Engineer: This site on lumazine-binding protein from Pseudomonadota poses a chemical problem: covering a broad, greasy surface of strands and helices while accommodating the charged groups scattered across it.

The target sequence is MPVASTLMKPAFSERATIFGVDDDCKLTGGPIQGLFDIIDSAFRPLPEAKAAIVHIDIVGTAASARIDTDDISGFRFTDFFNLLKIEGQWRVVSKIYHTHTAA

The starting minibinder is NIRELLRKYSDKSDAERIIDRVLADDDGDSEEAERRREQKLRNLGEIFELLIRLFRDGGFDSNILFPLR

Co-folded model of the target and the binder:
């Protein structure tokens, strides 16, 4: 059975990181492999999730993007991605996120 | 094509702002300016496709998984 991380891995540099701030205002996250491990162990597809691309800026081989997501099991997120064009391929090198409280 | 895709995943003002921002410095009529605009739109399309893969094809934002540990 294919795992969701197989679909996501090509989008990231293997040296990429993911970080956020937890409910105790402490840093959480680390290397992107941790994200893939969590997805492979606990993946639950959410086909009704909505995503909005709020911002993309591109300068040469560097870029940034902001994505707001909603209705992911009732959670709302804002993701900021930093991307580089590495050997002709765009890859995420940094993802940071905010988990919105329920309105 | 990229305009249509952006409107699907962005509200109207965000989609227009993204394209205007990406093309802001290349508004001339020369062949070189047109080539630069085309390259920037290709880069935008590539990044857009990458972002869509993260959310549409997986149907999931992995940030939720951290609370489930």
């Amino acid at each position: 059975m294919p795992v969701a991380s197989t679909l996501m891995k090509p989008a990231f540099s293997e040296r990429a990181t993911i970080f956020g701030v937890d409910d105790d205002c402490k840093l959480t996250g680390g290397p992107i492999q941790g994200l893939f491990d969590i997805i492979d162990s606990a993946f639950r597809p959410l086909p009704e999730a909505k995503a909005a691309i709020v911002h993309i800026d591109i300068v040469g081989t560097a870029a940034s993007a902001r994505i707001d997501t909603d209705d992911i099991s009732g959670f709302r997120f804002t993701d900021f991605f930093n991307l580089l064009k590495i050997e002709g391929q765009w890859r995420v090198v940094s993802k940071i996120y905010h988990t919105h409280t329920a309105a | 094509n990229i305009r249509e895709l952006l409107r699907k995943y962005s509200d109207k003002s965000d989609a227009e702002r993204i394209i205007d921002r990406v093309l802001a410095d290349d508004d001339g009529d020369s062949e070189e300016a047109e080539r630069r605009r085309e390259q920037k739109l290709r880069n935008l399309g590539e990044i857009f496709e990458l972002l869509i893969r993260l959310f549409r094809d997986g149907g999931f934002d992995s940030n939720i998984l951290f609370p489930l540990r």

Analyst: Every structure and outcome here is a computed prediction, with no binding measurement behind it. Swaps are always in the binder, and each mutant is compared with the parent sequence, the best design so far.

Engineer: Which direction does binding move with F to Y at position 55 and G to T at position 58?

Analyst: Predicted binding stays flat, so the parent sequence stands. Y55 keeps the ring's contacts with target A51, I67, T69 and F81 and adds a hydrogen bond to target D79, while T58 meets target L7. The new bond may only repay the cost of taking a hydroxyl out of water.

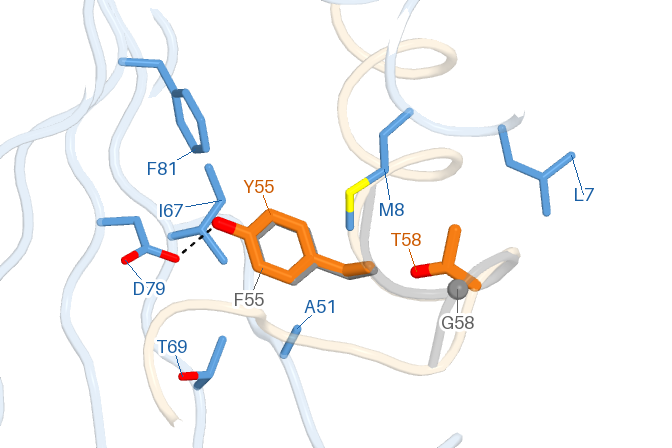
F to Y at position 55 and G to T at position 58 near target L7, D79 and F81, with old side chains gray, new ones orange and target residues blue. These views use one predicted model apiece and draw its polar contacts as dashes; a bond that most other predictions lack is treated as absent in the text.

Engineer: Imagine Y to F at position 9, R to Y at position 21 and N to E at position 63. How does affinity compare?

Analyst: Modelled affinity is comparable. F9 rests against target A51 through I53 without the old backbone hydrogen bond. Y21 trades a salt bridge with target D57 for packing, and E63 loses the hydrogen bonds to target D79 and K95. The contacts don't explain why these losses are tolerated.

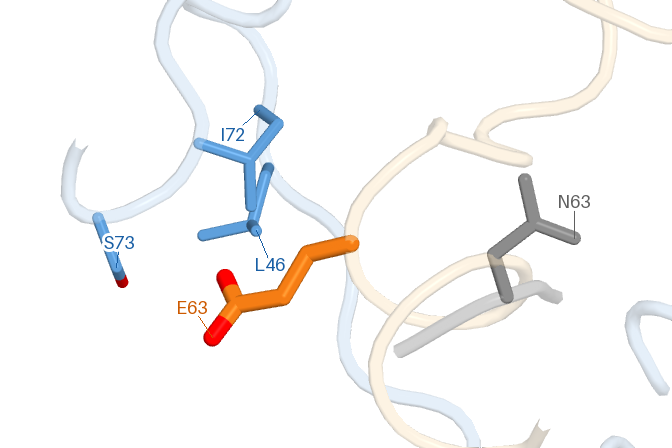
N to E at position 63 near target L46, I72 and S73, with the old binder overlaid on the new pose.

Engineer: Sort I to K at position 18 with F to Y at position 66: stronger, weaker or no change?

Analyst: A weaker binder is predicted. Residue 18 moves from target H55 to V54, and ring 66 from target I18 to D22. Binder R17 also loses its hydrogen bond to the target backbone. Both swaps add polarity, which may disturb packing.

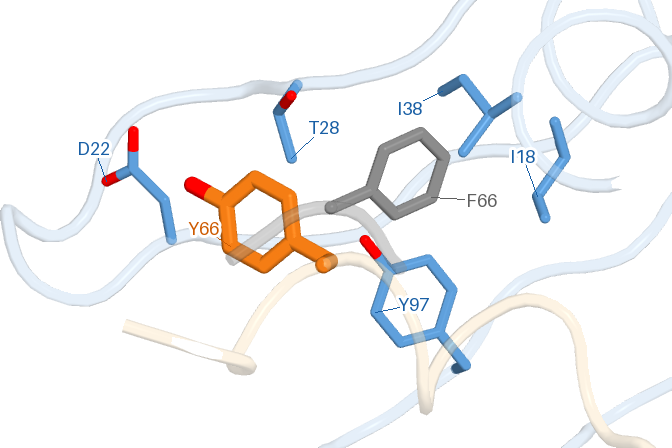
F to Y at position 66 near target I18, D22 and T28.

Engineer: Which way does binding go with S to V at position 10 and F to W at position 66?

Analyst: Upward in the prediction, and this mutant becomes the parent sequence. V10 gives up serine's hydrogen bond to target I53, and the larger ring at 66 lies against target F77 instead of I18. Binder V22 gains contact with target I56, and binder K40 bonds to the backbone of target I58. Better seating along that strand may be the reason, though neither swap is isolated.

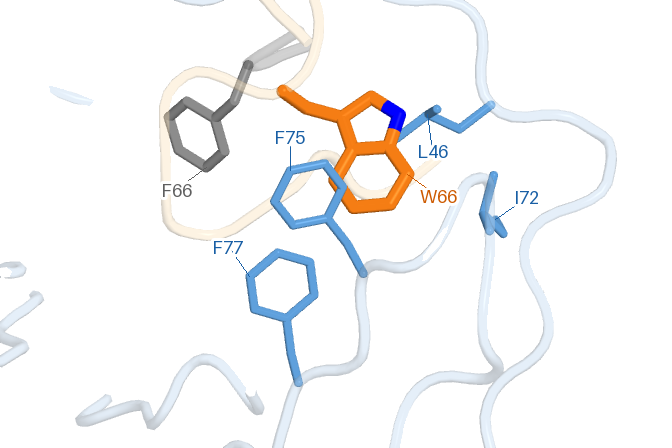
F to W at position 66 near target F75 and F77, with the old binder overlaid on the new pose.

Engineer: Suppose the only differences are L to V at position 44, F to Y at position 48 and I to V at position 64. What happens to affinity?

Analyst: Expected affinity is far lower. Residue 44 slips from target I56 to I58, and binder V22 and L51 lose target I56 too. Y48 still meets target I53, and V64 touches target I72 and F77. Loosened packing around target I56 is a plausible cause, although binder I18 now reaches it.

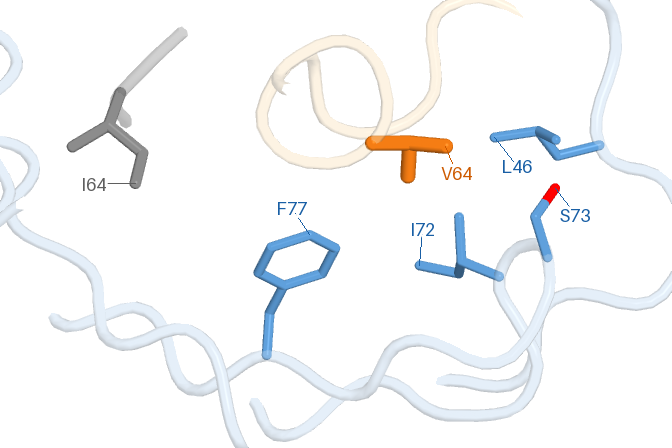
I to V at position 64 near target I72 and F77, with the old binder overlaid on the new pose.

Engineer: Which bin takes I to V at position 47 with F to W at position 48?

Analyst: Weaker, by the prediction. The shorter V47 keeps target I58 and W90 but no longer reaches I56. W48 picks up that contact, yet binder V22 loses it and binder K40 loses its backbone bond. Bulk next door apparently cannot restore the fit.

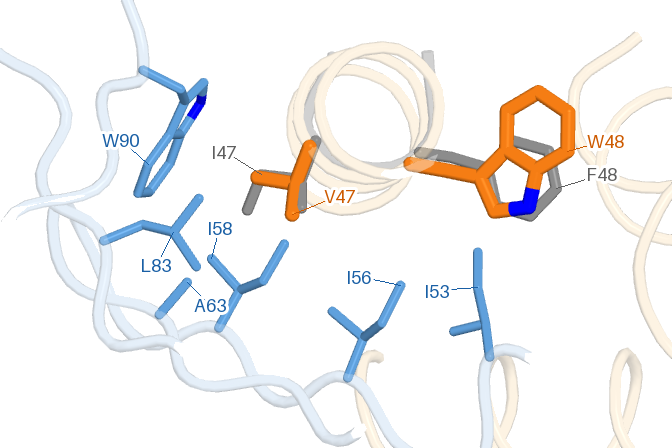
I to V at position 47 and F to W at position 48 near target I53, I56 and W90.

Engineer: Where does binding move with R to S at position 21, E to D at position 46 and I to L at position 47?

Analyst: Sharply downward, as modelled. S21 loses target H55 and the salt bridge to D57. D46 still pairs with target K85 but loses W90, and L47 leaves target I56 for A63 and L83. Reach and branching may matter even when charge or greasiness is conserved.

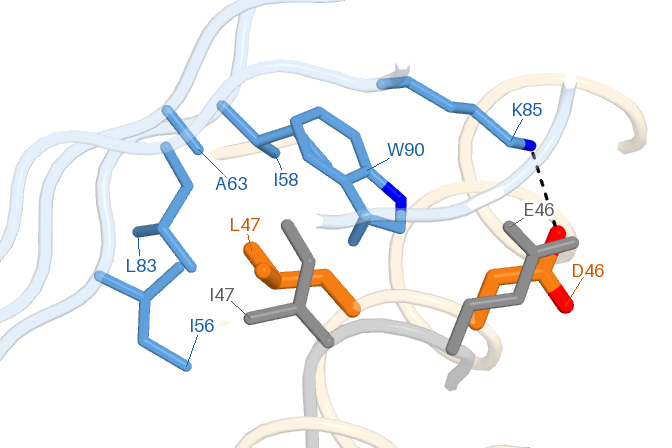
I to L at position 47 and E to D at position 46 near target I56, K85 and W90.

Engineer: Picture R to W at position 21, G to Q at position 58 and G to R at position 59. How does affinity compare?

Analyst: Computed affinity is much lower. W21 holds target H55 but loses the salt bridge, while Q58 and R59 find little to touch. The binder shifts, and its I47 leaves target I56. Replacing the glycines may strain the loop.

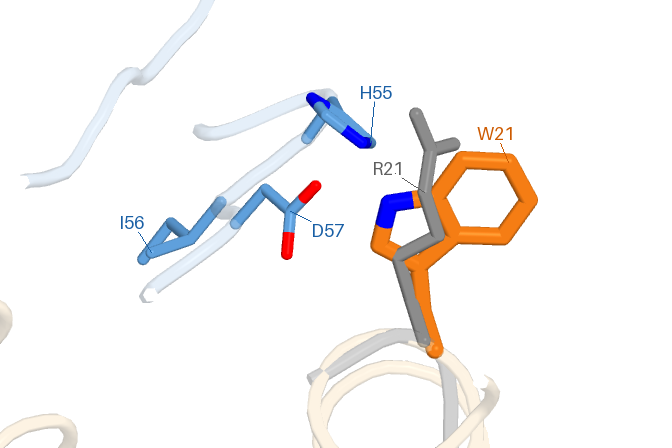
R to W at position 21 beside target H55, I56 and D57.

Engineer: Stronger, weaker or unchanged with R to M at position 17 and L to V at position 51?

Analyst: Far weaker is the prediction. Methionine cannot replace arginine's hydrogen bond to the backbone of target V54. V51 keeps target I53 and I67 but falls short of I56 and F81, and the binder changes position. Either loss could unseat it.

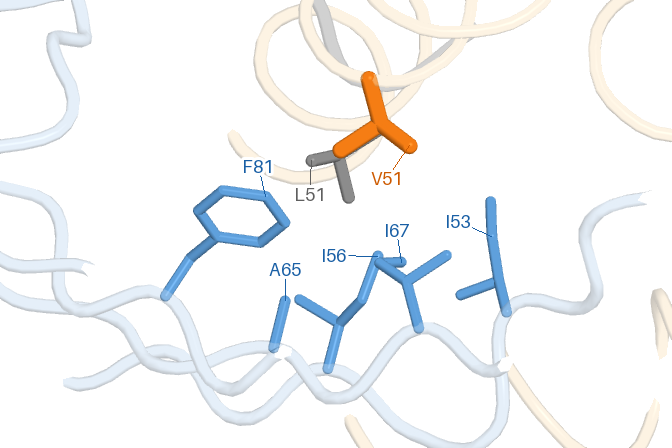
L to V at position 51 among target I53, I56, I67 and F81.

Engineer: Which direction with N to D at position 43, F to Y at position 60 and D to N at position 61?

Analyst: Predicted binding rises, and all these swaps enter the parent sequence. D43 forms a salt bridge with target K85, as binder E46 loses its own. Ring 60 moves from target M8 and K95 to F43, N61 grazes target T69, and binder W66 gains target G29 and I38. Rearranged charges and a resettled loop could both contribute.

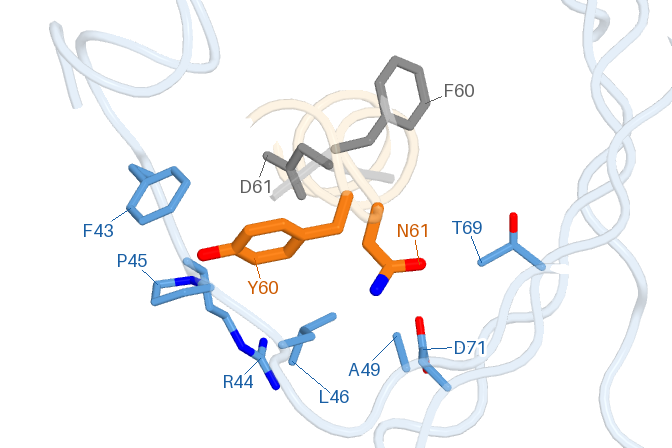
F to Y at position 60 and D to N at position 61 near target F43, L46 and T69.

Engineer: Imagine L to F at position 51, F to Y at position 55 and I to L at position 64. Is affinity different?

Analyst: It is predicted to be roughly unchanged. F51 exchanges target I53 and I56 for A65 and L83, Y55 again bonds to target D79, and L64 moves to target M8, I39 and F43. One set of greasy contacts seems to substitute for another.

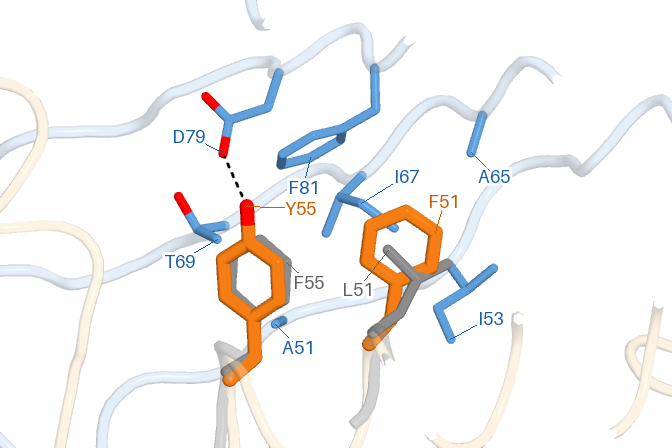
L to F at position 51 and F to Y at position 55 near target A65, D79 and F81.

Engineer: How do you sort R to G at position 21, L to Y at position 54 and F to D at position 55?

Analyst: As a much weaker binder in the model. G21 loses target H55 and D57, Y54 loses target A11 while bonding to K95, and D55 abandons target I67 and F81. The binder also shifts. A carboxylate on that nonpolar patch is probably costly, though the other swaps may share the blame.

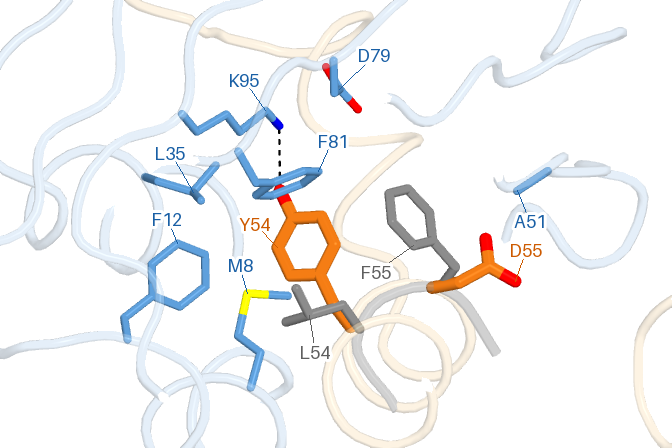
L to Y at position 54 and F to D at position 55 near target A51, F81 and K95.

Engineer: Does binding rise or fall with I to L at position 64 and W to I at position 66?

Analyst: Neither, in the prediction. The parent's I64 touches target L46, F75 and F77, and its W66 nestles among target I18, L35 and I38, bonding to T28. Neither replacement keeps a consistent contact, suggesting that this end contributes less than it appears to.

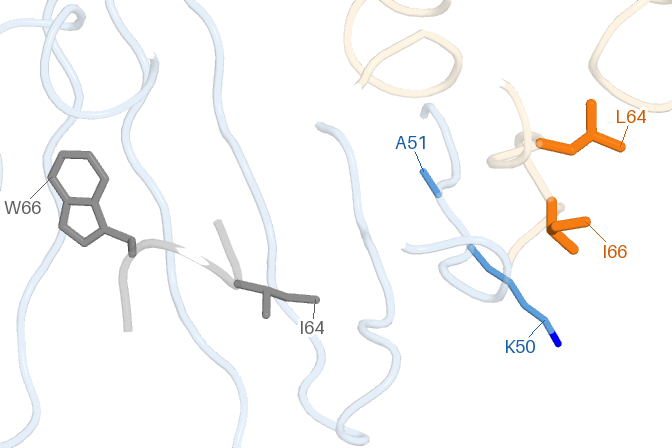
W to I at position 66 and I to L at position 64 with target K50 and A51, the old binder overlaid on the new pose.

Engineer: Take R to H at position 21, D to Y at position 43 and Y to M at position 60. How does affinity compare?

Analyst: Expected affinity is similar. H21 keeps target H55 without the salt bridge, and M60 touches target F43 and P45. Y43 lies against target K85 and W90, while binder E46 recovers its bonds to both, perhaps compensating for the lost acid.

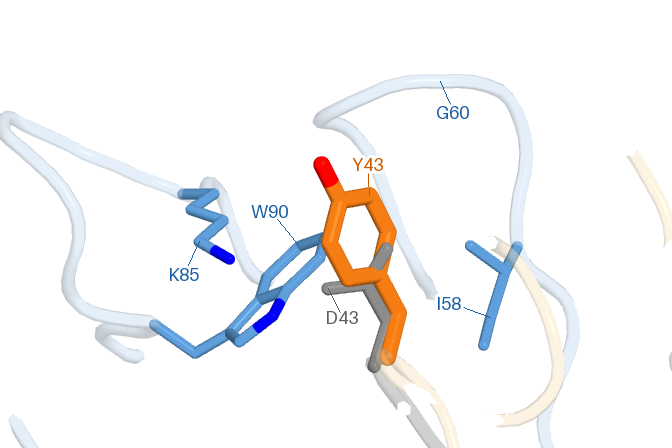
D to Y at position 43 near target I58, K85 and W90.

Engineer: Which bin for F to Y at position 55, L to F at position 65 and W to F at position 66?

Analyst: No change is predicted. Y55 adds its bond to target D79, F65 keeps target I38 but loses I39, and F66 has no lasting partner. Again, this end of the binder seems forgiving.

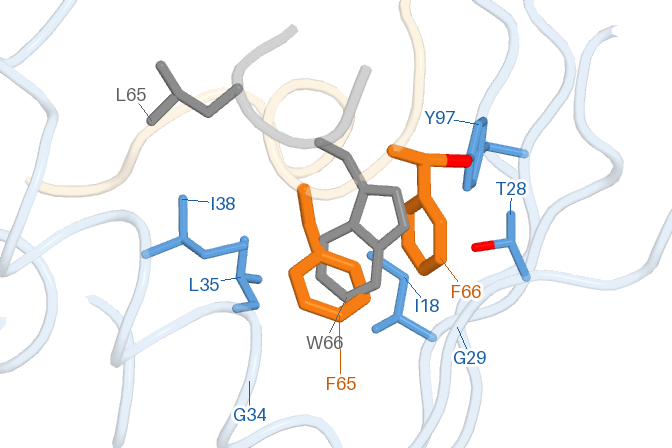
W to F at position 66 and L to F at position 65 near target I18, L35 and I38.

Engineer: Which way with F to Y at position 55, N to D at position 61 and W to F at position 66?

Analyst: Computed binding stays level. Y55 bonds to target D79, but D61 brings a like charge near that acid. F66 moves to target F77, and binder N63 loses target K95 and Y97. These effects may cancel, or each may be small.

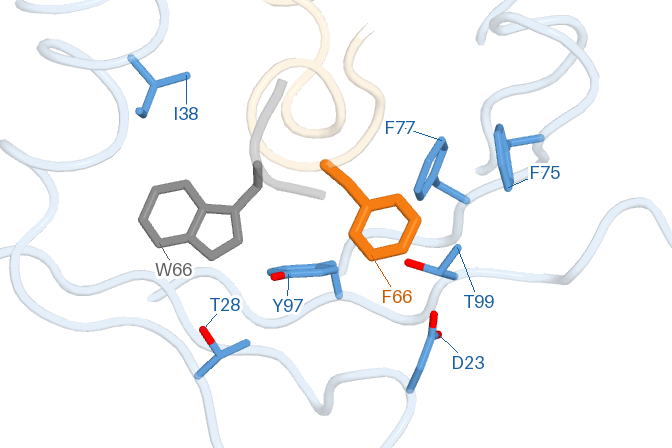
W to F at position 66 near target T28, I38 and F77.

Engineer: Which design comes out best overall?

Analyst: The one carrying V10, D43, Y60, N61 and W66, predicted to bind far better than the start: NIRELLRKYVDKSDAERIIDRVLADDDGDSEEAERRREQKLRDLGEIFELLIRLFRDGGYNSNILWPLR

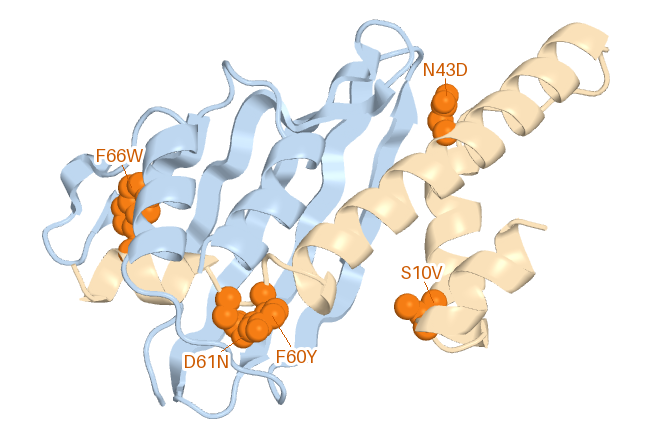
The final complex, with the target pale blue, the binder pale orange and side chains that differ from the start as orange spheres.

Engineer: What does this target want from a binder?

Analyst: The predictions favor a nonpolar face on the binder's third helix, with L44, I47, F48, L50, L51, L54 and F55 covering target I53, I56, I58, F81 and W90. Position 51 accepts leucine or phenylalanine, and 55 phenylalanine or tyrosine. Around that core, they favor an acid at 43 or 46 for target K85, and R17 for the backbone of target V54. Position 21, beside target H55, tolerates arginine, histidine or tyrosine, and positions 64 to 66 accept several hydrophobic side chains.

They disfavor mutants with valine at 44, 47 or 51, aspartate at 55, serine, glycine or tryptophan at 21, or both glycines at 58 and 59 replaced. Those swaps all come with others, so each individual warning is an inference.